Reading the interface of a chitinase minibinder

The starting design is a 63-residue minibinder that lays its first strand along a strand of an Aspergillus chitinase and rests its first helix against a neighbouring target helix. All structures and changes in binding described here are computed, and none is measured.

Target sequence, possibly a single domain: MAATKRVVGYYADWTVYRNFTPTDLDAGLFTHINYAFADINPNGTVYLFDPWAATQMKFPGDLKSESGDNIYGCVKQLFLVKKKYRNLKLMLSIGGYSLSGNFTTPTSTRQGRKEFAASAVKLVQDLGFDGIDIDWEYPTENTQPDDMVQLLAETRSVS

Starting binder: MPLKFKMTLEGEHADAGIEALKKVFALHKKYKGDKKKFKKEKDKLLKEYRKKYGDPFPLDVEV

Here is the predicted structure of the unmutated complex.
Amino acid sequence: MAATKRVVGYYADWTVYRNFTPTDLDAGLFTHINYAFADINPNGTVYLFDPWAATQMKFPGDLKSESGDNIYGCVKQLFLVKKKYRNLKLMLSIGGYSLSGNFTTPTSTRQGRKEFAASAVKLVQDLGFDGIDIDWEYPTENTQPDDMVQLLAETRSVS
Amino acid sequence: MPLKFKMTLEGEHADAGIEALKKVFALHKKYKGDKKKFKKEKDKLLKEYRKKYGDPFPLDVEV
Repeated sequence: MAATKRVVGYYADWTVYRNFTPTDLDAGLFTHINYAFADINPNGTVYLFDPWAATQMKFPGDLKSESGDNIYGCVKQLFLVKKKYRNLKLMLSIGGYSLSGNFTTPTSTRQGRKEFAASAVKLVQDLGFDGIDIDWEYPTENTQPDDMVQLLAETRSVS
Repeated sequence: MPLKFKMTLEGEHADAGIEALKKVFALHKKYKGDKKKFKKEKDKLLKEYRKKYGDPFPLDVEV
């Protein structure tokens, strides 16, 4: 079977505005690509920070859909990369350095954790991603360690 | 102590990853203020999980 070690790359979708697209990745070097980043509402809802870049921007070769339900953007471009590199896993990365402050409030309540889990799993399923990367920097104060454990358990139970 | 905690919820060993995370947090509390000792013990713990459950293992912790 395939790789015995995870080699993770990042695609930061704001780099599309600097003409770095998913097809510019040297994808053969990686087992996983983390799509950076989804954000979190105070109620726990996980959402794409830049939905234009992620799902709406069109690239050369994109065809007009008769239904209008097609996913475009960098997410589509990463899907095309995955078709070429069949063992590659695509992960939705939630948080990161700039957005991690938004974990504290929603993870501190059961309702917030439930909303996080439901919306994150739905987003992953809707985008065709293989899983979720939770990038919290840093859950080490107050109840945050327990909150993170409970968040992960809740998200695991929904997926 | 600034730490990056990354948990990947894919594949069959997510529950083991959550178990390991609980232990990493316990080590962090035990060795509060001693970054080198925490890193050494955390690396030892995760190495044992990777040995038992294989790579890729869902939990990564960067110090």

Binder Met7 and Leu9 make backbone hydrogen bonds to target Ile134 and Ile132. From the binder's helix, Ile18, Leu21 and Phe25 cover a nonpolar patch around target Met148, Val149 and Leu152, while Asp15 forms a salt bridge with target Arg156. Replacements are always in the binder, and each variant is compared with the current lead.

1. For Leu3→Val with Leu9→Phe, predicted binding moves sharply upward. Val3, on the strand, is as loosely engaged as leucine was. Phe9, just past the strand, keeps its contacts with target Leu152 and Thr155 and adds packing on Ile132, Ile134 and Arg156. The ring plausibly fills this largely nonpolar space better, though the replacements are not separated. Both carry forward.

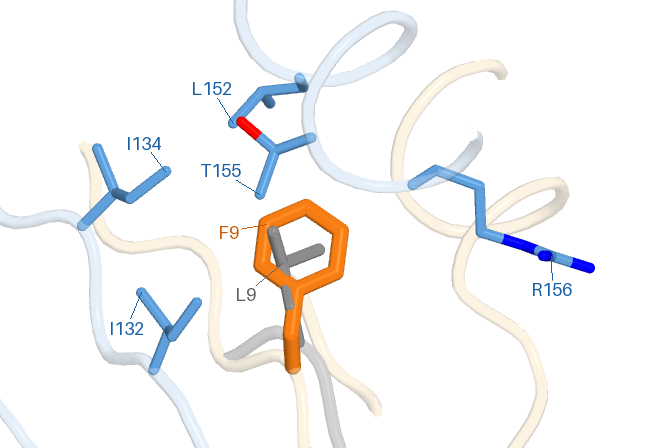
Leu9→Phe beside target Ile132, Ile134, Leu152, Thr155 and Arg156, with the old side chain gray, the new one orange and target residues blue. Here and below, any dashes link polar atoms that lie close in one sampled model; some don't hold up in repeat predictions, and the text doesn't count them.

2. With Phe25→Tyr and Asp55→Pro in place, predicted binding falls steeply. Tyr25 hydrogen-bonds to the backbone of target Pro139 but loses packing on Pro139 and Met148, and binder Phe5 and Leu21 also leave Met148. Pro55, in a loop, trades packing on target Lys5 for a backbone bond to Thr4. The new bonds apparently cannot repay the lost packing.

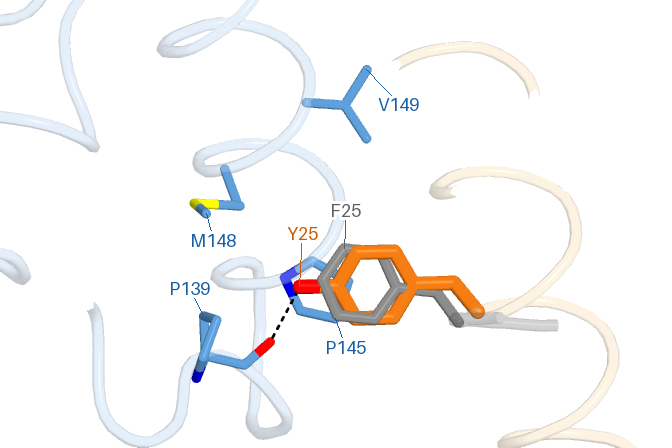
Phe25→Tyr among target Pro139, Pro145, Met148 and Val149.

3. Given Thr8→Leu, the binder is predicted to bind worse. This strand threonine packs on target Arg6 and hydrogen-bonds to Asp133. Leucine packs on Met91 and Asp133 but cannot make that bond, so in this pose the carboxylate probably misses its polar partner.

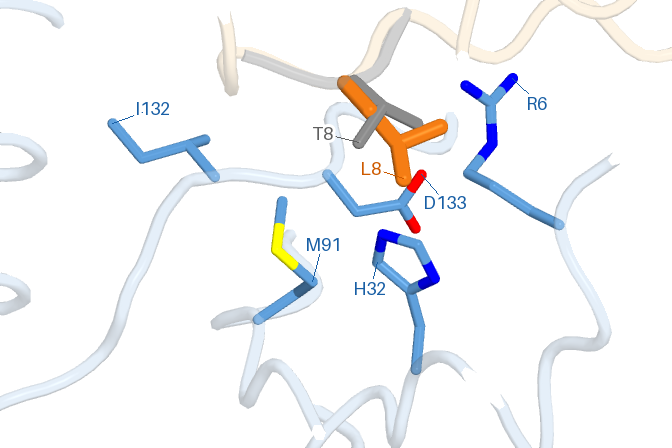
Thr8→Leu with target Arg6, His32, Met91, Ile132 and Asp133.

4. For Val3→Ala, the predicted trend is flat. Either side chain only grazes target Trp136, Tyr138 and Pro139, so there seems little to lose here. The lead keeps valine.

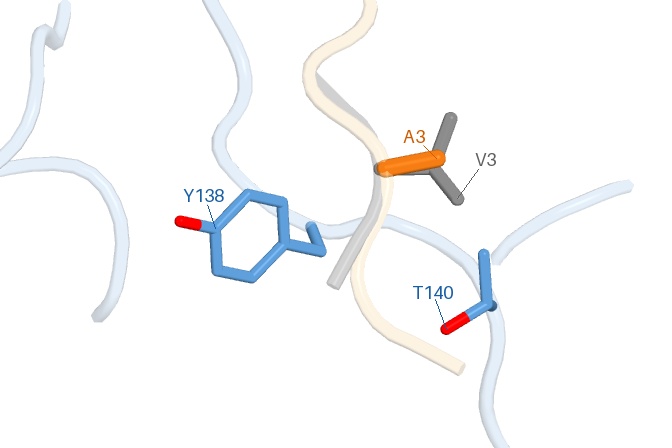
Val3→Ala near target Tyr138 and Thr140.

5. With Ala14→Arg in the helix, modelled binding falls. Arginine still packs on target Arg156 and adds a hydrogen bond to Ser159, but setting two positive charges together may cost more than that bond returns.

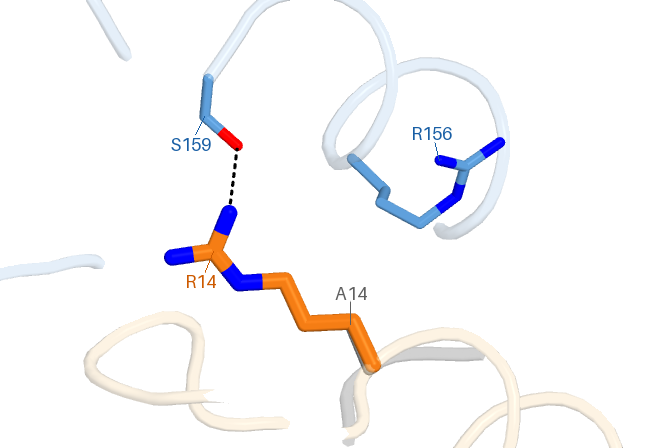
Ala14→Arg beside target Arg156 and Ser159.

6. Given Thr8→Leu together with Asp55→Leu, the binder is expected to bind better, and both carry forward. The strand slips two residues in register: binder Val3 now pairs with target Trp136, Phe5 with Ile134, Met7 with Ile132 and Phe9 with Asp130. Leu8 thus leaves Asp133 to pack on Lys89, Met91 and Asp130, while Leu55 retains the contact with target Lys5. Since Leu8 alone fared worse, Leu55 makes the difference in this pairing, though its own contact does not explain how.

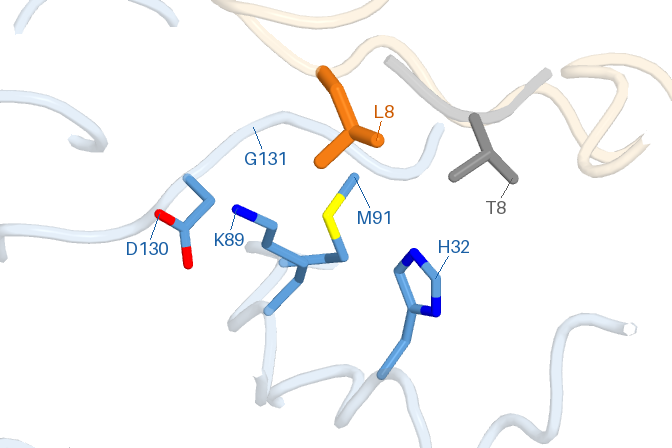
Thr8→Leu with target His32, Lys89, Met91, Asp130 and Gly131, the old binder laid onto the new pose.

7. For Phe5→His with Phe57→Glu, predicted binding heads sharply downward, and no reliable pose emerges. Phe5 had packed on target Leu152, a poor neighbour for a more polar ring, while the backbone of loop residue Phe57 had bonded to target Arg6. Either replacement could be responsible.

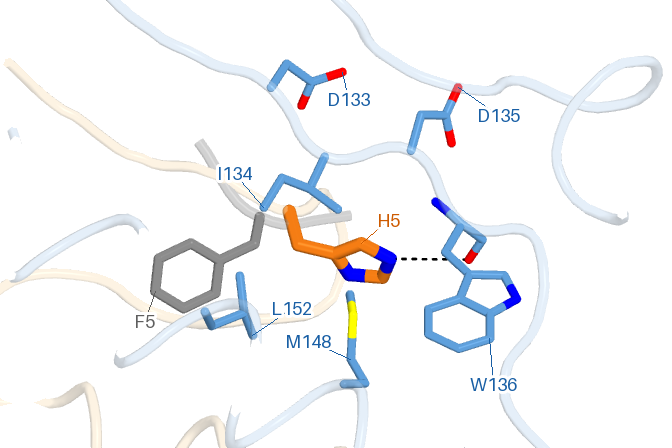
Phe5→His with target Asp133, Ile134, Asp135, Trp136, Met148 and Leu152.

8. With Pro2→Val and Ala14→Tyr in place, computed binding stays about level. Val2, early in the strand, packs on target Glu137 and Tyr138 as proline does. Tyr14 rests more fully on Arg156, but binder Phe9 loses target Val121 and Gly131, perhaps cancelling any benefit. Neither is kept.

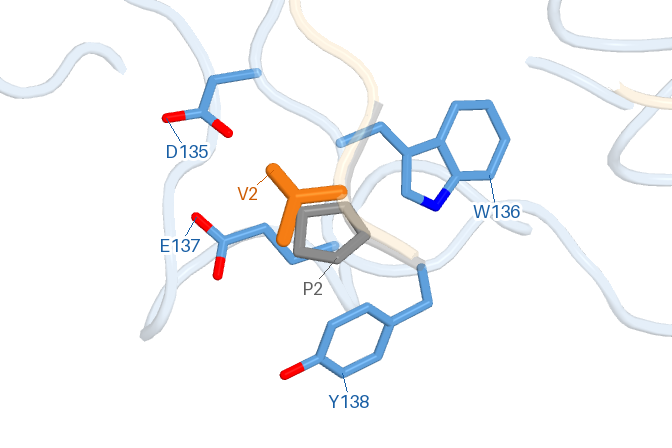
Pro2→Val beside target Asp135, Trp136, Glu137 and Tyr138.

9. Given Leu21→Met and Lys22→Met, the binder is predicted to bind far worse. In the helix, Met21 trades target Val149 for Leu152, while Met22 stays on Val149. The pose shifts, and binder Val3 loses its backbone pairing with Trp136. New salt bridges from binder Lys4 to Asp135 and Glu137 seem not to compensate.

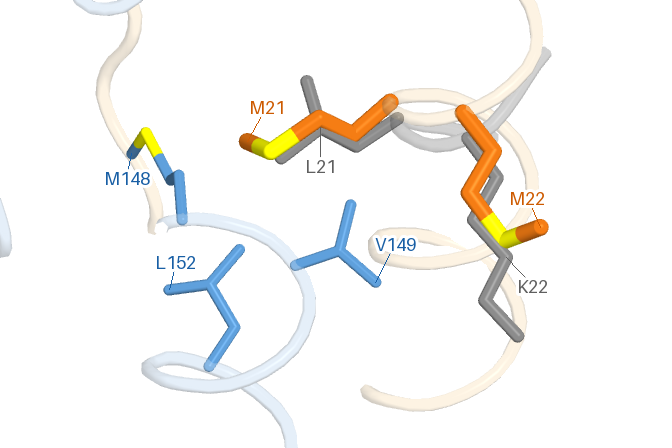
Leu21→Met and Lys22→Met against target Met148, Val149 and Leu152.

10. For Met1→Leu with Phe9→Leu, predicted binding drops steeply, leaving no dependable pose. Met1 had touched target Thr140, whereas Phe9 had occupied a pocket lined by Val121, Val124, Gly131 and Ile132. Losing the ring is the more obvious suspect, but this pair cannot prove it.

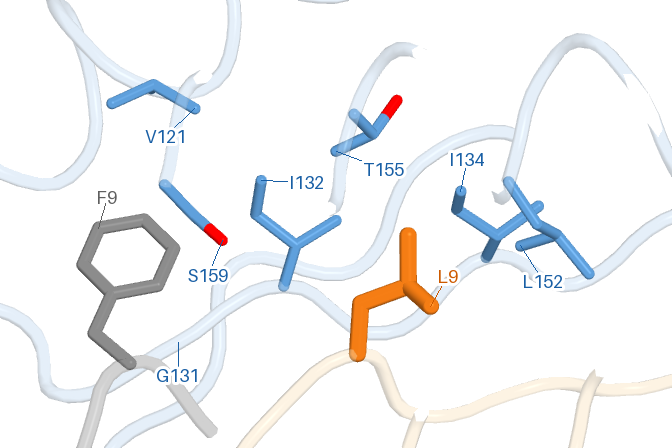
Phe9→Leu laid onto the earlier design's pose, with target Val121, Gly131, Ile132, Ile134, Leu152, Thr155 and Ser159.

11. With Pro2→Ser in place, predicted binding rises, and this variant becomes the current lead. Serine packs on the same target residues, Glu137 and Tyr138, so the contacts do not explain the gain. A small polar side chain may simply suit this edge.

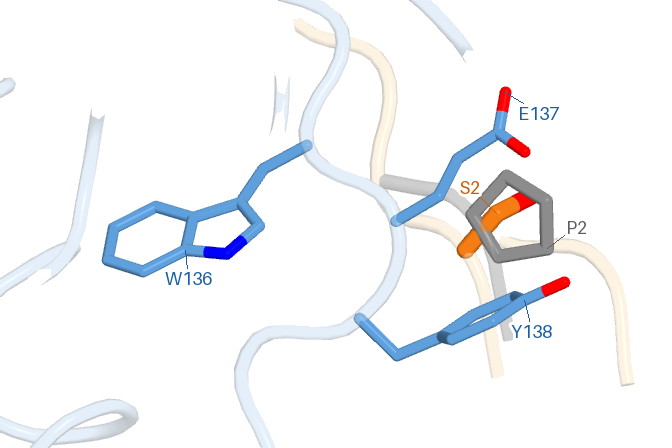
Pro2→Ser beside target Trp136, Glu137 and Tyr138.

12. Given Gly11→Asp and Ala14→Ser, the binder is expected to bind much as before. Loop residue Gly11 has no lasting contact, and both new side chains merely brush target Arg156, without a salt bridge or hydrogen bond. The lead is unchanged.

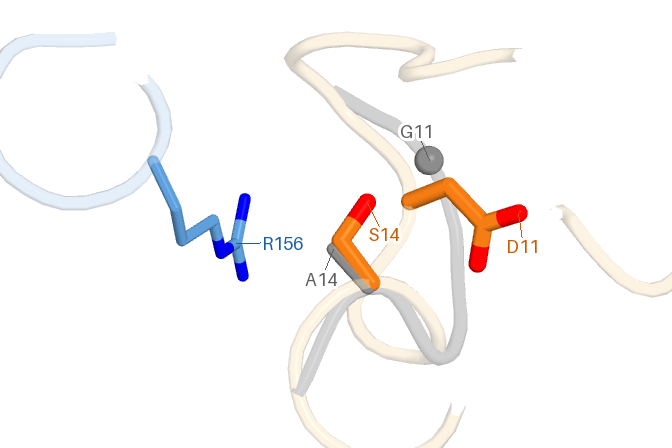
Gly11→Asp and Ala14→Ser near target Arg156.

13. For Met7→Glu with Phe9→Tyr, the predicted direction is steeply downward, and the binder cannot be placed with confidence. Met7 had packed on target Leu152, Thr155 and Arg156, and Phe9 in its nonpolar pocket. Burying either a carboxylate or a hydroxyl could be costly.

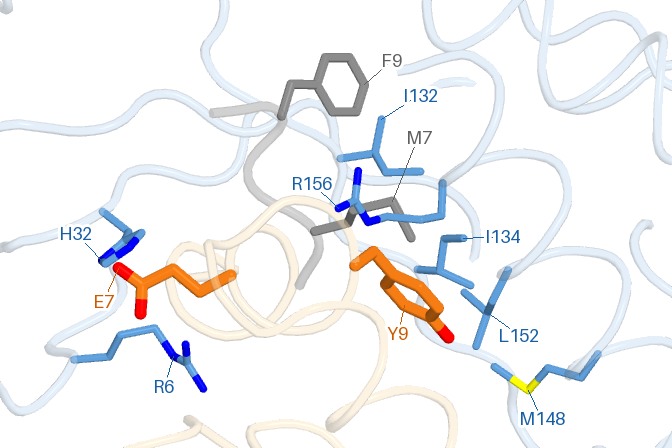
Met7→Glu and Phe9→Tyr laid onto the earlier design's pose, with target Arg6, His32, Ile132, Ile134, Met148, Leu152 and Arg156.

14. With Met1→Leu and Lys6→Asn in place, modelled binding holds roughly steady, and neither is kept. Leu1 still packs on target Thr140, which strengthens the suspicion of Leu9 in variant 10. On the strand, Asn6 keeps Arg6 but gives up Val8 and the salt bridge to Asp133, which therefore looks dispensable.

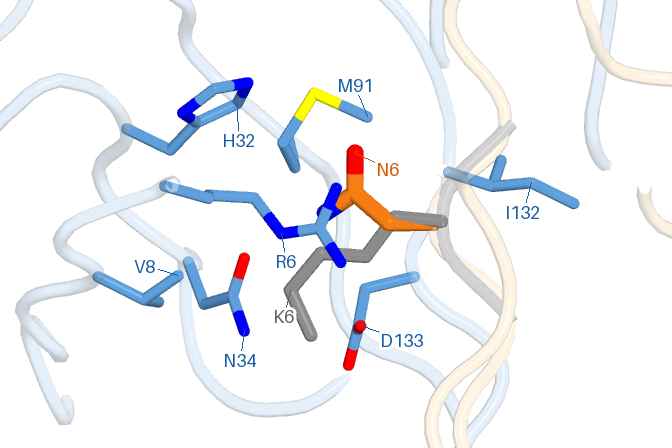
Lys6→Asn with target Arg6, Val8, His32, Asn34, Met91, Ile132 and Asp133.

15. Given Gly11→Asp and Pro56→Gly, the binder is predicted to bind better, and both carry forward. Asp11 again only brushes target Arg156. Gly56 gives up proline's packing on Thr4 and Arg6, while binder Leu55 picks up Thr4. A more flexible loop may settle better, although glycine is not tested alone.

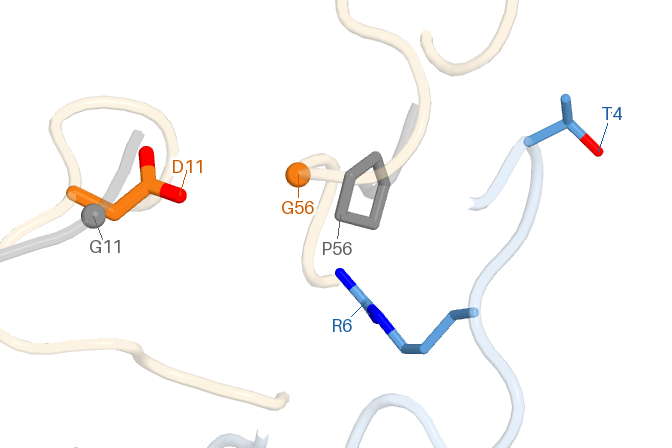
Pro56→Gly and Gly11→Asp, with target Thr4 and Arg6.

16. For Phe9→Gly, predicted binding trends downward. The backbone bond to target Asp130 survives, but packing on Val121, Val124, Gly131, Ile132 and Ser159 disappears, suggesting that the ring contributes directly. The loss is milder than in the Leu9 variant, so size alone cannot explain that earlier result.

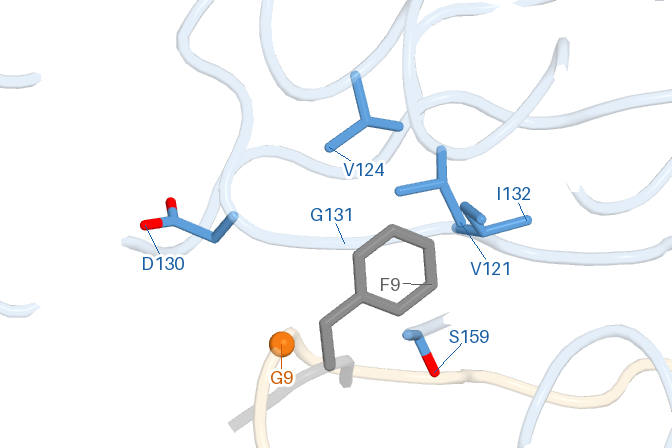
Phe9→Gly with target Val121, Val124, Asp130, Gly131, Ile132 and Ser159.

17. With Asp11→Glu and Phe25→Met in place, computed binding falls sharply and no trustworthy pose remains. Asp11 was scarcely engaged, while Phe25 lay against target Pro139, Pro145 and Val149. Flexible methionine may be a poor substitute for a flat ring, though the pair leaves the cause open.

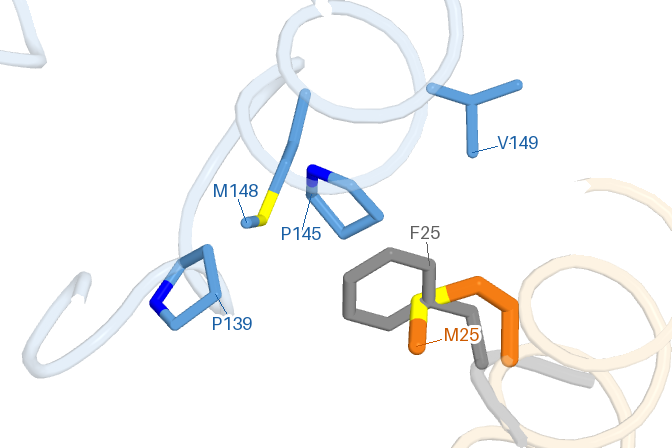
Phe25→Met laid onto the earlier design's pose, with target Pro139, Pro145, Met148 and Val149.

18. Given Met7→Phe and Lys22→Phe, the binder is expected to bind far worse. Phe7 keeps methionine's contacts and adds target Ile132 and Ile134, while Phe22 almost loses Val149. Crowding at position 7 or the loss of lysine could be responsible; the contacts do not settle it.

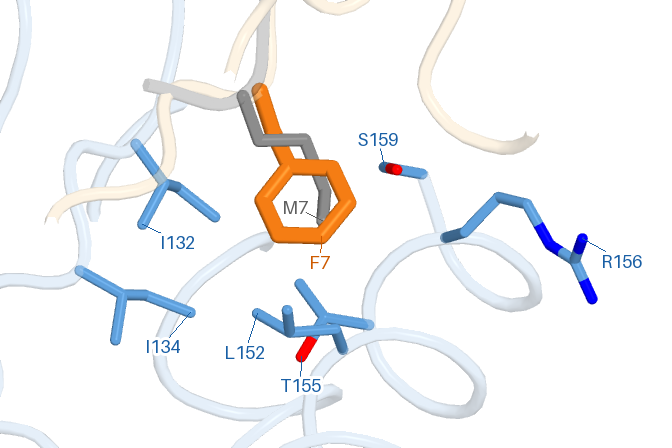
Met7→Phe with target Ile132, Ile134, Leu152, Thr155, Arg156 and Ser159.

19. For Asp15→Asn, predicted binding is essentially unchanged. The helix loses its salt bridge to target Arg156, while binder Ile18 gains contact with Ala153. The charge pair appears to contribute little, and the lead keeps aspartate.

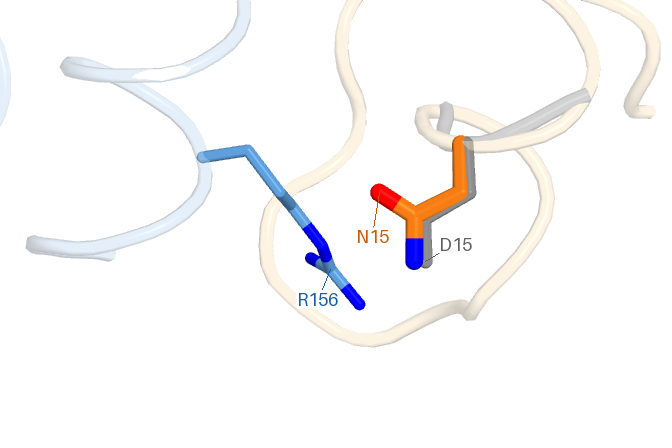
Asp15→Asn beside target Arg156.

The best design overall is variant 15, carrying Pro2→Ser, Leu3→Val, Thr8→Leu, Leu9→Phe, Gly11→Asp, Asp55→Leu and Pro56→Gly. It is predicted to bind far better than the start, with a confidently modelled interface.

Final binder: MSVKFKMLFEDEHADAGIEALKKVFALHKKYKGDKKKFKKEKDKLLKEYRKKYGLGFPLDVEV

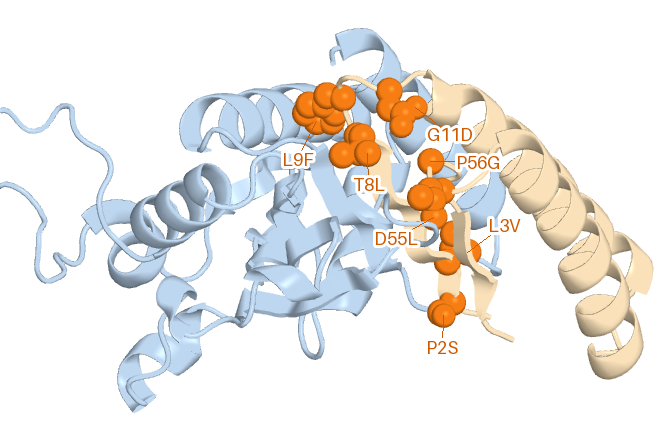
The whole final complex, with the target pale blue, the binder pale orange and side chains that differ from the start as orange spheres.

The predictions favor a binder that extends the target's sheet, pairing positions 3, 5, 7 and 9 with target Trp136, Ile134, Ile132 and Asp130. Nonpolar side chains back up that pairing: Phe5 and Met7 on target Leu152, and Phe9 in the pocket by Val121 and Val124. From the binder's helix, Ile18, Leu21, the hydrocarbon stem of Lys22 and the ring of Phe25 cover the patch running from target Pro139 to Leu152. At the edges, the predictions favor serine at position 2, Leu8 together with Leu55, and Gly56 together with Asp11.

They disfavor arginine at position 14 and emptying the Phe9 pocket. Polar replacements at 5, 7, 9 and 25, and nonpolar swaps at 7, 9, 21, 22 and 25, also fare badly, though only paired variants test them. The salt bridges from binder Lys6 and Asp15 look optional, and an added polar contact is not worth pursuing at the expense of strand pairing or nonpolar packing.